Q: The target is an aldehyde-activating protein from a Gammaproteobacteria bacterium: MTASSEVSFRCPWWLGIYGKPEKKWCGGEAISTDLKEFTIMNLEGGCFCGSIRYRITEGSYPSANCHCTMCRRTSAAAYVSWIVVPTKDFDYVQGEPEVLQSSSHGTRYFCGSCGTPVACVLAEHPDVIDVTICSLDDPGQHPPQSDVHTDTRLSWV

The starting design is a 65-residue minibinder: QPKLTPDQAAVLGRMAYMQLHPLDDDELQDPNVPKVKEFIEMADKVYGATKEEVLRIIREERARQ

The two are predicted to dock like this:
């Protein structure tokens, strides 16, 4: 095999939404089938302490920064970045979140041990779950595409 | 372009709820309103949704509220 030591180790493997990930190591012909065949990008993440782990099925999903006051206060942050996913594509694979009824319509899920906000579901959209991008293992790969509730955006953001 | 799946439509409805507040009914159906135009462009980029599909989803989400 060619100079695989110069090839970054990509873990986890990723598949496209067409059901095939590209498992891959650059520059290789035999292993190049990994990149084309296994472009699955299992979006994995969890809380700071590791008690909660989750997985999101490979696919294309919209994302946004939410500047609403509830997101700011429940996370103590200038805004919260969310990836928006069908609930059937989201699974907890380790641990169990604590639950906060943050409004009559909103339920927030967080780690009871370390406080990391993980997810939010609205009663009006029970088949959709918002997941905090910053709890993903590789948040840099999922830049938000828009900003929402900018009427309450802090002036210095 | 393939028709949106039910899951994709549900996700876009949730996104519309977040992105288009507090537009009124006339604004929500005007593809030239900046927030609506931005939403249509995002839906096309992420799912290949047509303008017509997106405006329908916006209407359905408003009716749900």
């Amino acid at each position: 095999m060619t100079a695989s030591s110069e090839v970054s180790f990509r873990c986890p493997w990723w598949l496209g939404i067409y059901g095939k990930p590209e498992k891959k190591w650059c520059g290789g012909e035999a292993i190049s089938t990994d990149l084309k065949e296994f472009t699955i990008m299992n979006l994995e993440g969890g809380c700071f302490c590791g008690s909660i782990r989750y997985r999101i099925t490979e696919g294309s999903y919209p994302s946004a920064n939410c500047h609403c006051t509830m997101c700011r206060r429940t996370s103590a942050a200038a805004y919260v970045s969310w990836i928006v996913v069908p609930t059937k594509d989201f699974d907890y694979v380790q641990g169990e979140p604590e639950v906060l009824q943050s409004s009559s319509h909103g339920t927030r899920y967080f780690c009871g041990s370390c406080g990391t906000p993980v997810a939010c579901v609205l009663a009006e959209h029970p088949d959709v779950i918002d997941v905090t991008i910053c709890s993903l293992d590789d948040p840099g790969q999922h830049p938000p595409q828009s900003d929402v509730h900018t009427d309450t955006r802090l002036s210095w953001v | 372009q393939p028709k949106l799946t039910p899951d994709q439509a549900a996700v876009l409805g949730r996104m519309a709820y977040m992105q288009l507040h507090p537009l009124d009914d006339d604004e929500l159906q005007d593809p030239n309103v900046p927030k609506v135009k931005e939403f249509i462009e995002m839906a096309d980029k992420v799912y290949g949704a047509t303008k017509e599909e997106v405006l329908r989803i916006i209407r359905e989400e408003r009716a749900r509220q």

Where do they meet?

A: The binder's first helix lies across target Pro62, Val84, Pro86, Leu122, His125, Val128 and Val148, with Lys88 and Asp130 supplying charges. Its third helix covers target Ser60 to Pro62, and its fourth reaches His125. Every structure and binding effect here is computed, not measured. Each trial makes replacements in the template, the best binder so far.

Q: The first trial is A10R, where the binder's Ala10 grazes target Asp127 and Val128. Is it likely to make the binder stickier?

A: No, predicted binding is about the same. Arg10 forms a salt bridge with Asp127, but a peripheral charge pair may barely repay the cost of displacing water. Ala10 stays.

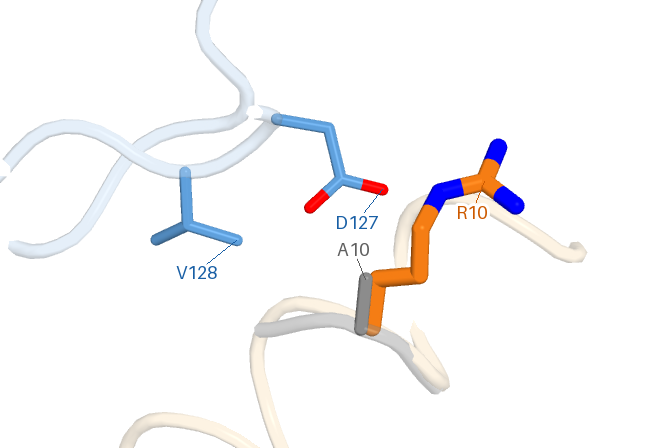
A10R beside target Asp127 and Val128, with the old side chain gray, the new one orange and target residues blue. Only one of the repeated predictions is pictured each time, with dashes for its possible hydrogen bonds; the text goes by what most predictions agree on, which may be fewer bonds.

Q: Binder Arg14 rests on target Val84, Leu122, His125 and Val128 and pairs with Asp130. Does R14H lose or gain affinity?

A: It gains predicted affinity and becomes the template. His14 keeps that packing and trades the salt bridge for hydrogen bonds to target His125 and Asp130. A compact polar ring probably suits this partly greasy pocket better than a long, charged chain.

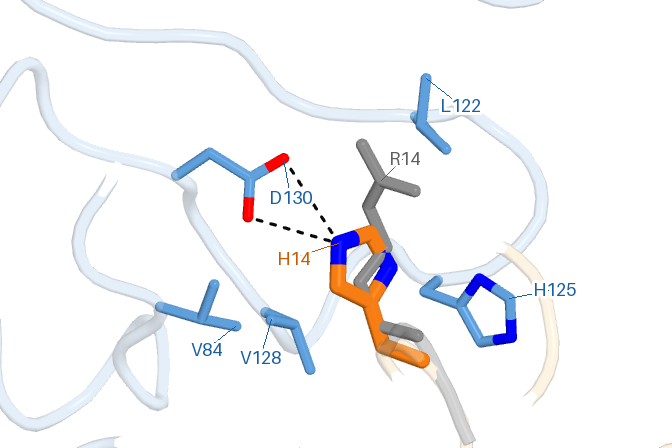
R14H among target Val84, Leu122, His125, Val128 and Asp130.

Q: Next come D7L, V11Y, Q19F and Y47A. Asp7 touches target Pro86 and pairs with Lys88, Val11 lies on Pro62, Val84 and Pro86, Gln19 meets Ser146 and Val148, and Tyr47 touches Pro62. Is this worth synthesizing for tighter binding?

A: No, it is predicted to bind far worse and is dropped. The binder has no reliable placement. Lost charge pairing or crowding at position 11 could contribute, but the replacements cannot be separated.

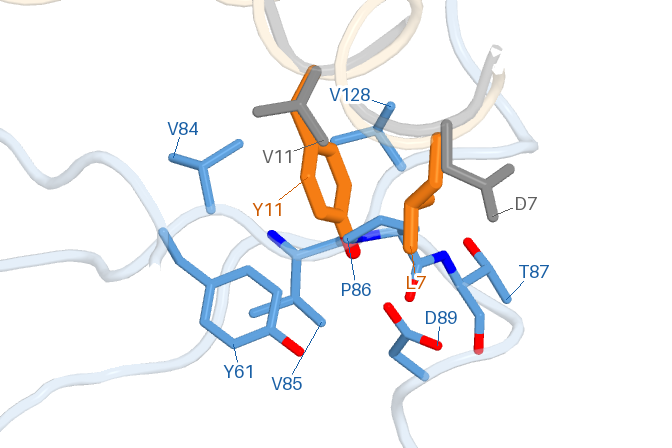
V11Y and D7L laid onto the earlier pose, near target Val84, Pro86, Asp89 and Val128.

Q: Gly13 only brushes target His125. If G13N were made, would binding suffer?

A: No, it is expected to hold steady. Asn13 is just as marginal to the interface, and the template keeps glycine.

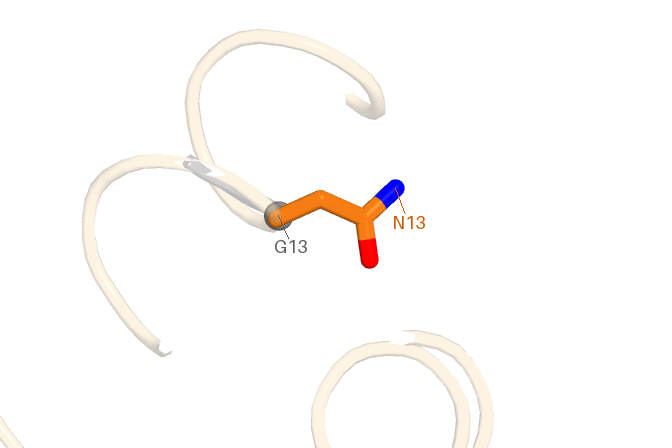
G13N, with no target residue near enough to draw.

Q: Is A10R likely to make the His14 template stickier, with Ala10 still skirting target Asp127 and Val128?

A: No, modelled binding is again unchanged. The salt bridge to Asp127 returns, and binder Arg64 hydrogen-bonds to the target's Glu124 backbone, apparently to little benefit. Ala10 remains.

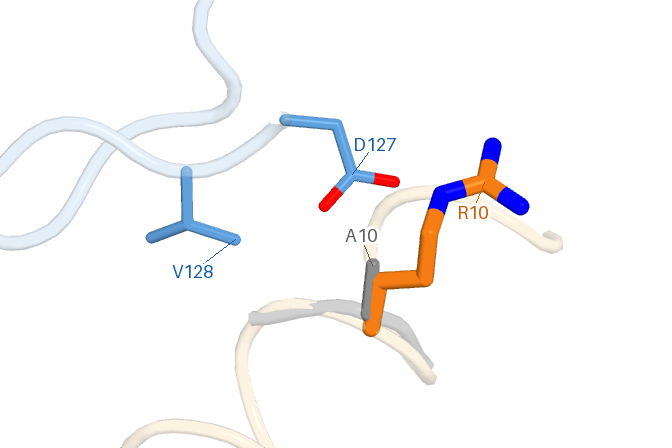
A10R near target Asp127 and Val128.

Q: Met18 lightly touches target Leu122, Val148 and His149. Does M18Q lose or gain affinity?

A: Neither, in the predictions. Gln18 hydrogen-bonds to target His149 while binder His14 loses its packing on Val84, so the effects may cancel. Met18 stays.

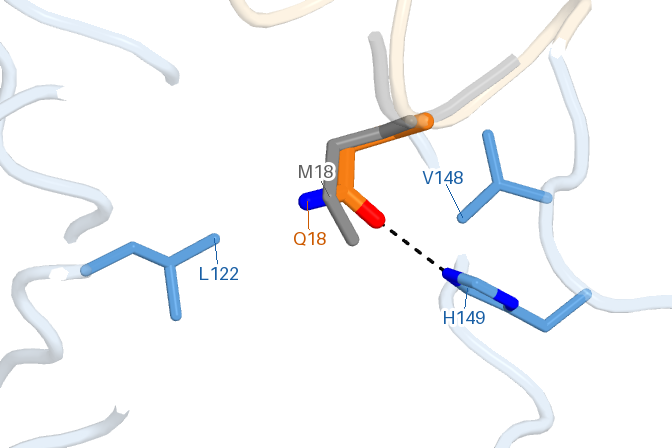
M18Q with target Leu122, Val148 and His149.

Q: Are D7Y, V11I and M15I together worth synthesizing? Asp7 pairs with target Lys88, while Val11 and Met15 share Pro62 and Val84.

A: No, expected binding is far worse, with no trustworthy pose, so the template stands. The salt bridge cannot form, and isoleucines might fit poorly, but no single cause is established.

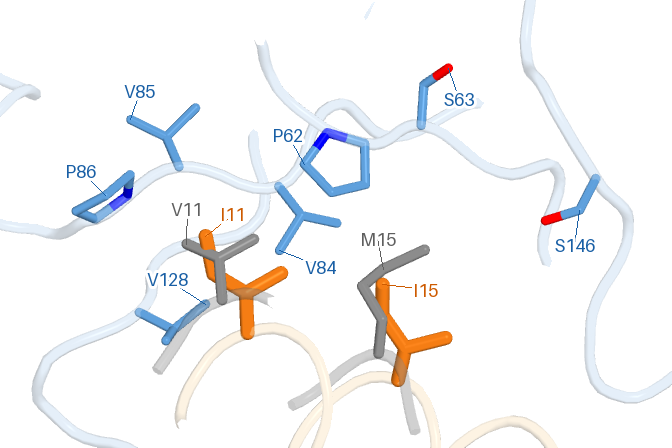
V11I and M15I near target Pro62, Val84, Pro86 and Val128.

Q: Asp7 sits against target Pro86 and Lys88, close to the like-charged Asp89. With D7I alone, would binding suffer?

A: Yes, predicted binding suffers badly, and the binder finds no dependable position. Leucine, tyrosine and isoleucine here all remove the charge facing Lys88, suggesting that this pairing anchors the helix. That loss could account for both earlier collapses. Asp7 stays.

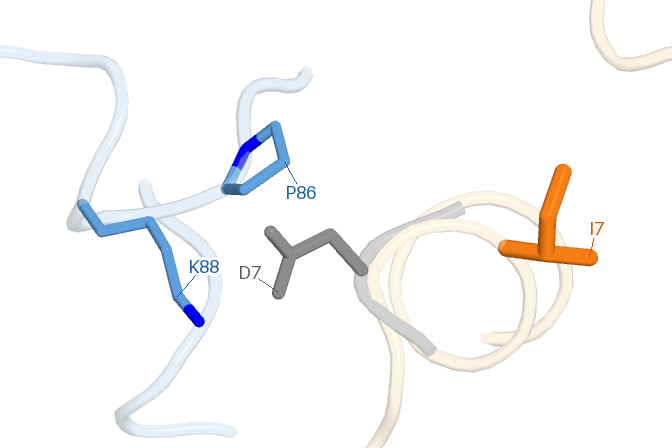
D7I laid onto the earlier pose, beside target Pro86 and Lys88.

Q: Binder Glu61 leans on target His125 and hydrogen-bonds to it. Is E61V likely to make the binder stickier?

A: No, computed binding stays about level. Val61 makes no lasting contact, so the hydrogen bond seems dispensable. The template keeps Glu61.

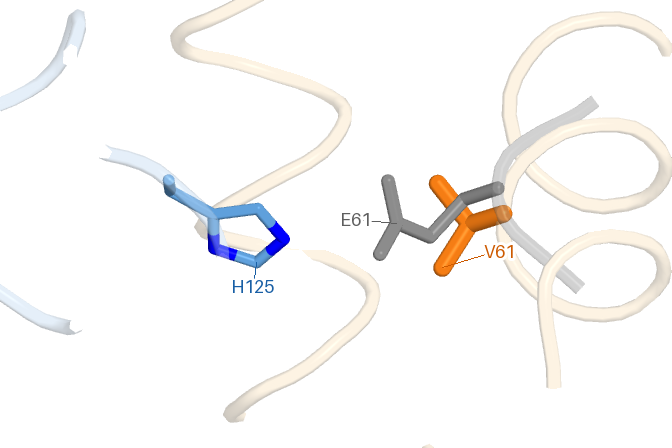
E61V beside target His125.

Q: Now take H14R, M15I, Y17Q and V46N. His14 bonds to target His125 and Asp130, Met15 covers Pro62 and Val84, Tyr17 lies on Leu122 and His125, and Val46 on Ser60 to Pro62. Is affinity lost or gained?

A: Predicted affinity is lost, and the set is dropped. Ile15 keeps its partners and Asn46 hydrogen-bonds to target Ser60 and Gln145, but Gln17 hardly reaches the target and Arg14 reverts to the salt bridge. Undoing R14H plausibly contributes.

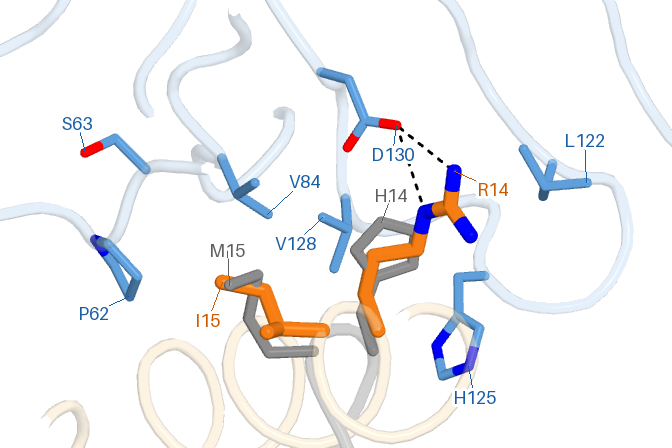
H14R and M15I near target Pro62, Val84, His125 and Asp130.

Q: Is G13E worth synthesizing, given Gly13's glancing contact with target His125?

A: No, it is predicted to bind worse, so glycine stays. Glu13 also just brushes His125, leaving the loss unexplained by contacts. Since neutral asparagine is tolerated, repulsion from the target's acidic Glu124 or Asp127 is one possibility.

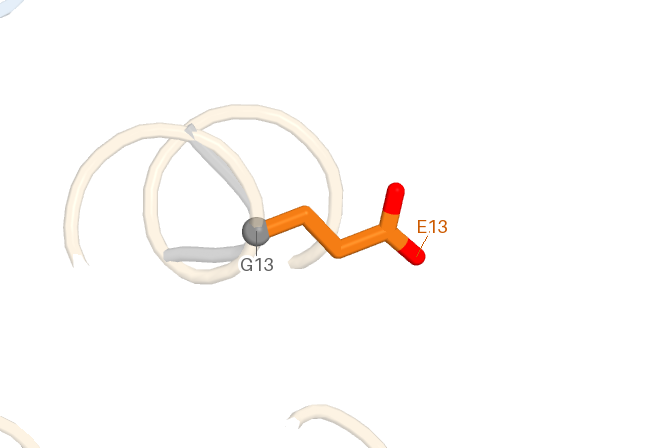
G13E, with no target residue within drawing range.

Q: Gln19 hydrogen-bonds to target Ser146 and touches Val148, loop residue Val33 has no regular partner, and Val46 covers Ser60 to Pro62. With Q19M, V33N and V46T, would binding suffer?

A: No, predicted binding improves, and all three enter the template. Met19 rests on target Val148, Asn33 stays clear, and Thr46 keeps valine's packing with a backbone hydrogen bond to Ser60. Binder His14 loses its bond to His125, and Tyr17 and Tyr47 lose some packing. Methionine may suit the nonpolar Val148, but the credit cannot be divided.

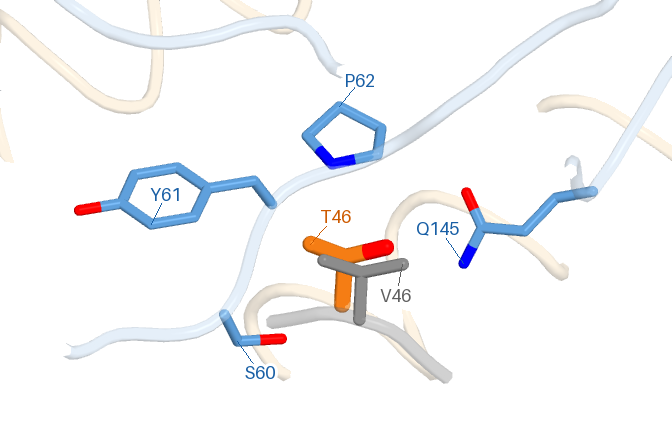
V46T with target Ser60, Tyr61, Pro62 and Gln145.

Q: Ile57, in the fourth helix, has no steady target partner. Is I57V likely to make the binder stickier?

A: No, little change is predicted. Val57 is equally uninvolved, so trimming a methyl group probably matters little. Ile57 stays.

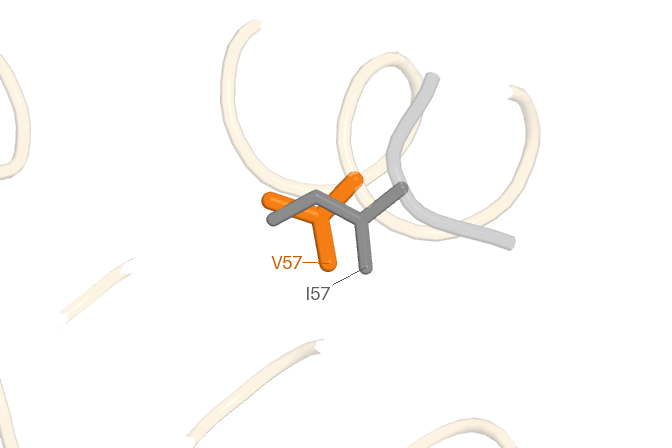
I57V, with no target residue close enough to show.

Q: Do D44A, K51R, V54A and R64K together lose or gain affinity? Of the original residues, only Arg64 so much as grazes the target, at His125.

A: They gain predicted affinity and join the template. None holds a target contact, yet binder His14 regains its hydrogen bond to His125 and Tyr17 settles on Leu122 and His125, while Val11 leaves Val128. The effect seems indirect, perhaps through how the helices sit together.

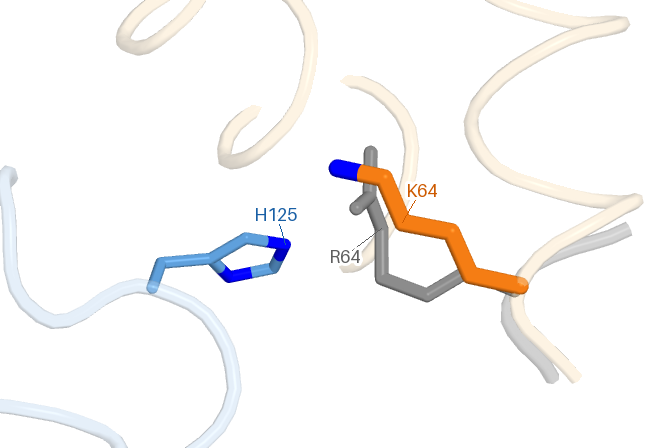
R64K near target His125.

Q: Lys45, in the third helix, makes no persistent target contact. Is K45R worth synthesizing?

A: Probably not; modelled binding looks unchanged. Arg45 keeps the charge and only skims target Gln145. Lys45 remains.

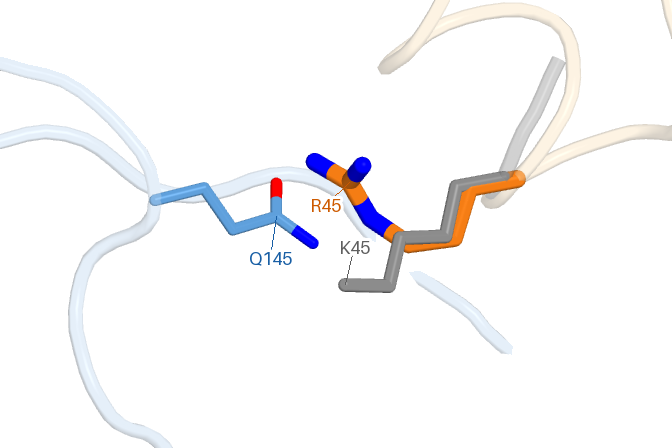
K45R near target Gln145.

Q: His14 bonds to target His125 and Asp130, Met15 lies on Pro62 and Val84, Met18 touches Val148, and Phe39 has no steady target partner. With H14R, M15I, M18Q and F39W, would binding suffer?

A: Yes, greatly, by prediction, so none is kept. Arg14 swaps the hydrogen bonds for a salt bridge, Ile15 keeps its partners, and Gln18 adds a bond to target His149. Losing histidine probably hurts, and Trp39, still off the interface, might strain the fold. The contacts don't explain so large a drop.

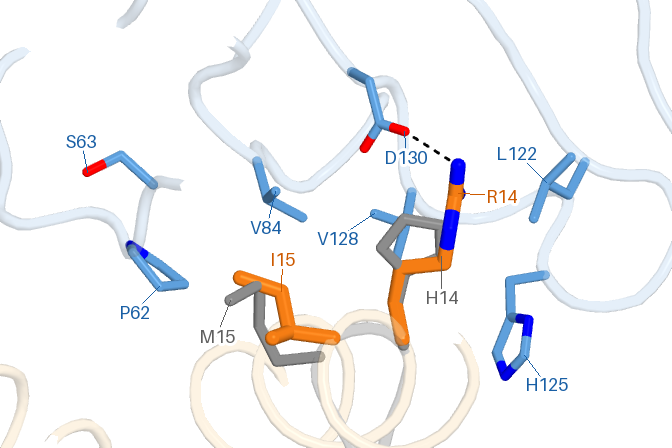
H14R and M15I with target Pro62, Val84, Leu122, His125 and Asp130.

Q: Leu55, in the fourth helix, is not engaged with the target. Is L55M likely to make the binder stickier?

A: No, binding is expected to stay much the same. Met55 is similarly nonpolar and also makes no stable contact. Leucine stays.

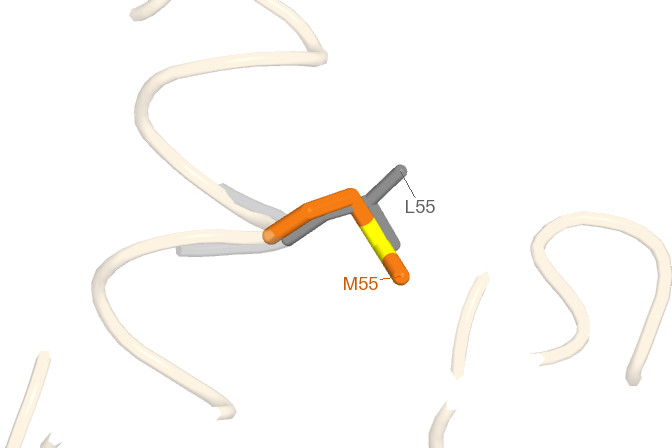
L55M, with no target residue nearby to draw.

Q: Lys35 grazes target Asp147, Met42 rests on Pro62, and Thr46 covers Ser60 to Pro62. Do K35Q, M42F and T46P lose or gain affinity?

A: They lose much predicted affinity and are discarded. Gln35 and Pro46 have no steady contacts, and Phe42 leaves Pro62, merely brushing target Gln145 and Ser146. Proline may distort the third helix, though its effect is not isolated.

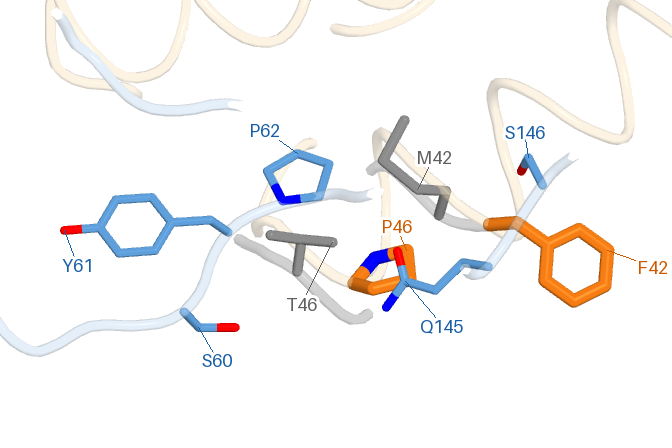
T46P and M42F near target Ser60, Tyr61, Pro62, Gln145 and Ser146.

Q: Are H14R, M19Q, A44G and T46V together worth synthesizing? His14 bonds to target His125 and Asp130, Met19 touches Val148, Ala44 has no target partner, and Thr46 covers Ser60 to Pro62.

A: No, the variant's predicted binding is weaker, and the template stands. Gln19 still touches Val148, and Val46 shows the backbone bond to Ser60, so that bond doesn't require threonine. Arg14 again gives up histidine's hydrogen bonds, a plausible cost, and Gly44 may loosen its helix.

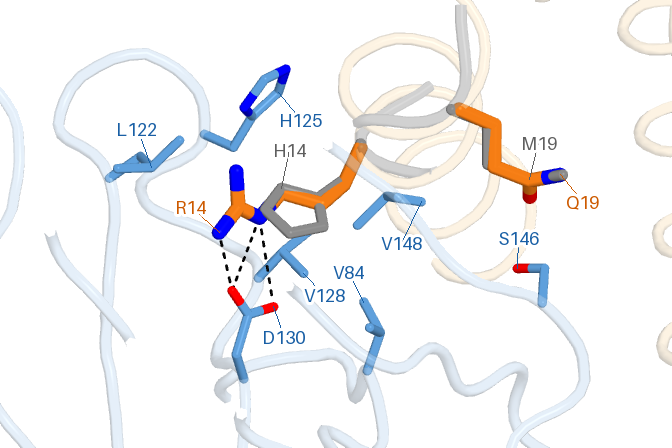
H14R and M19Q near target His125, Asp130, Ser146 and Val148.

Q: Which design is best overall?

A: It carries R14H, Q19M, V33N, D44A, V46T, K51R, V54A and R64K, and is predicted to bind far better than the start, with a confidently modelled interface: QPKLTPDQAAVLGHMAYMMLHPLDDDELQDPNNPKVKEFIEMAAKTYGATREEALRIIREERAKQ

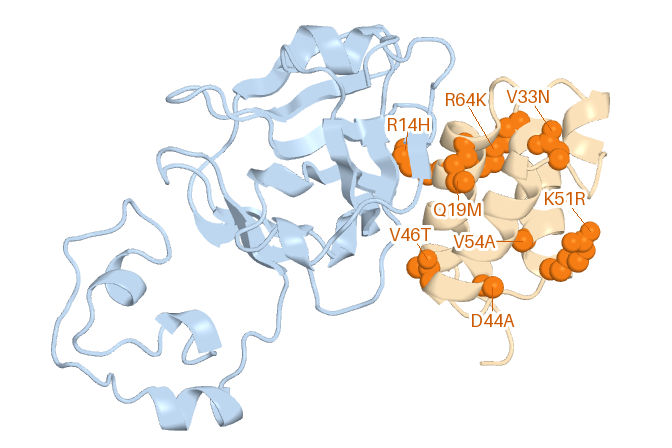
The final complex, with the target pale blue, the binder pale orange and side chains that differ from the start as orange spheres.

Q: What does this target want from a binder?

A: The predictions favor aspartate at binder position 7, facing target Lys88, and histidine over arginine at 14, hydrogen-bonding to His125 and Asp130. These have the clearest support from single replacements.

Around them, the favored design puts nonpolar side chains on nonpolar surface: Val11 and Met15 on target Pro62 and Val84, Tyr17 on Leu122 and His125, and Met18 and Met19 on Val148. From the third helix, Met42 and a small branched residue at 46 cover target Pro62, while Tyr47 hydrogen-bonds to the Ser60 backbone. Most of these preferences rest on grouped replacements and are less certain.

Polar contacts at binder positions 10, 18 and 61 make little predicted difference. The predictions argue against a hydrophobic residue at 7, glutamate at 13 and, more tentatively, proline at 46.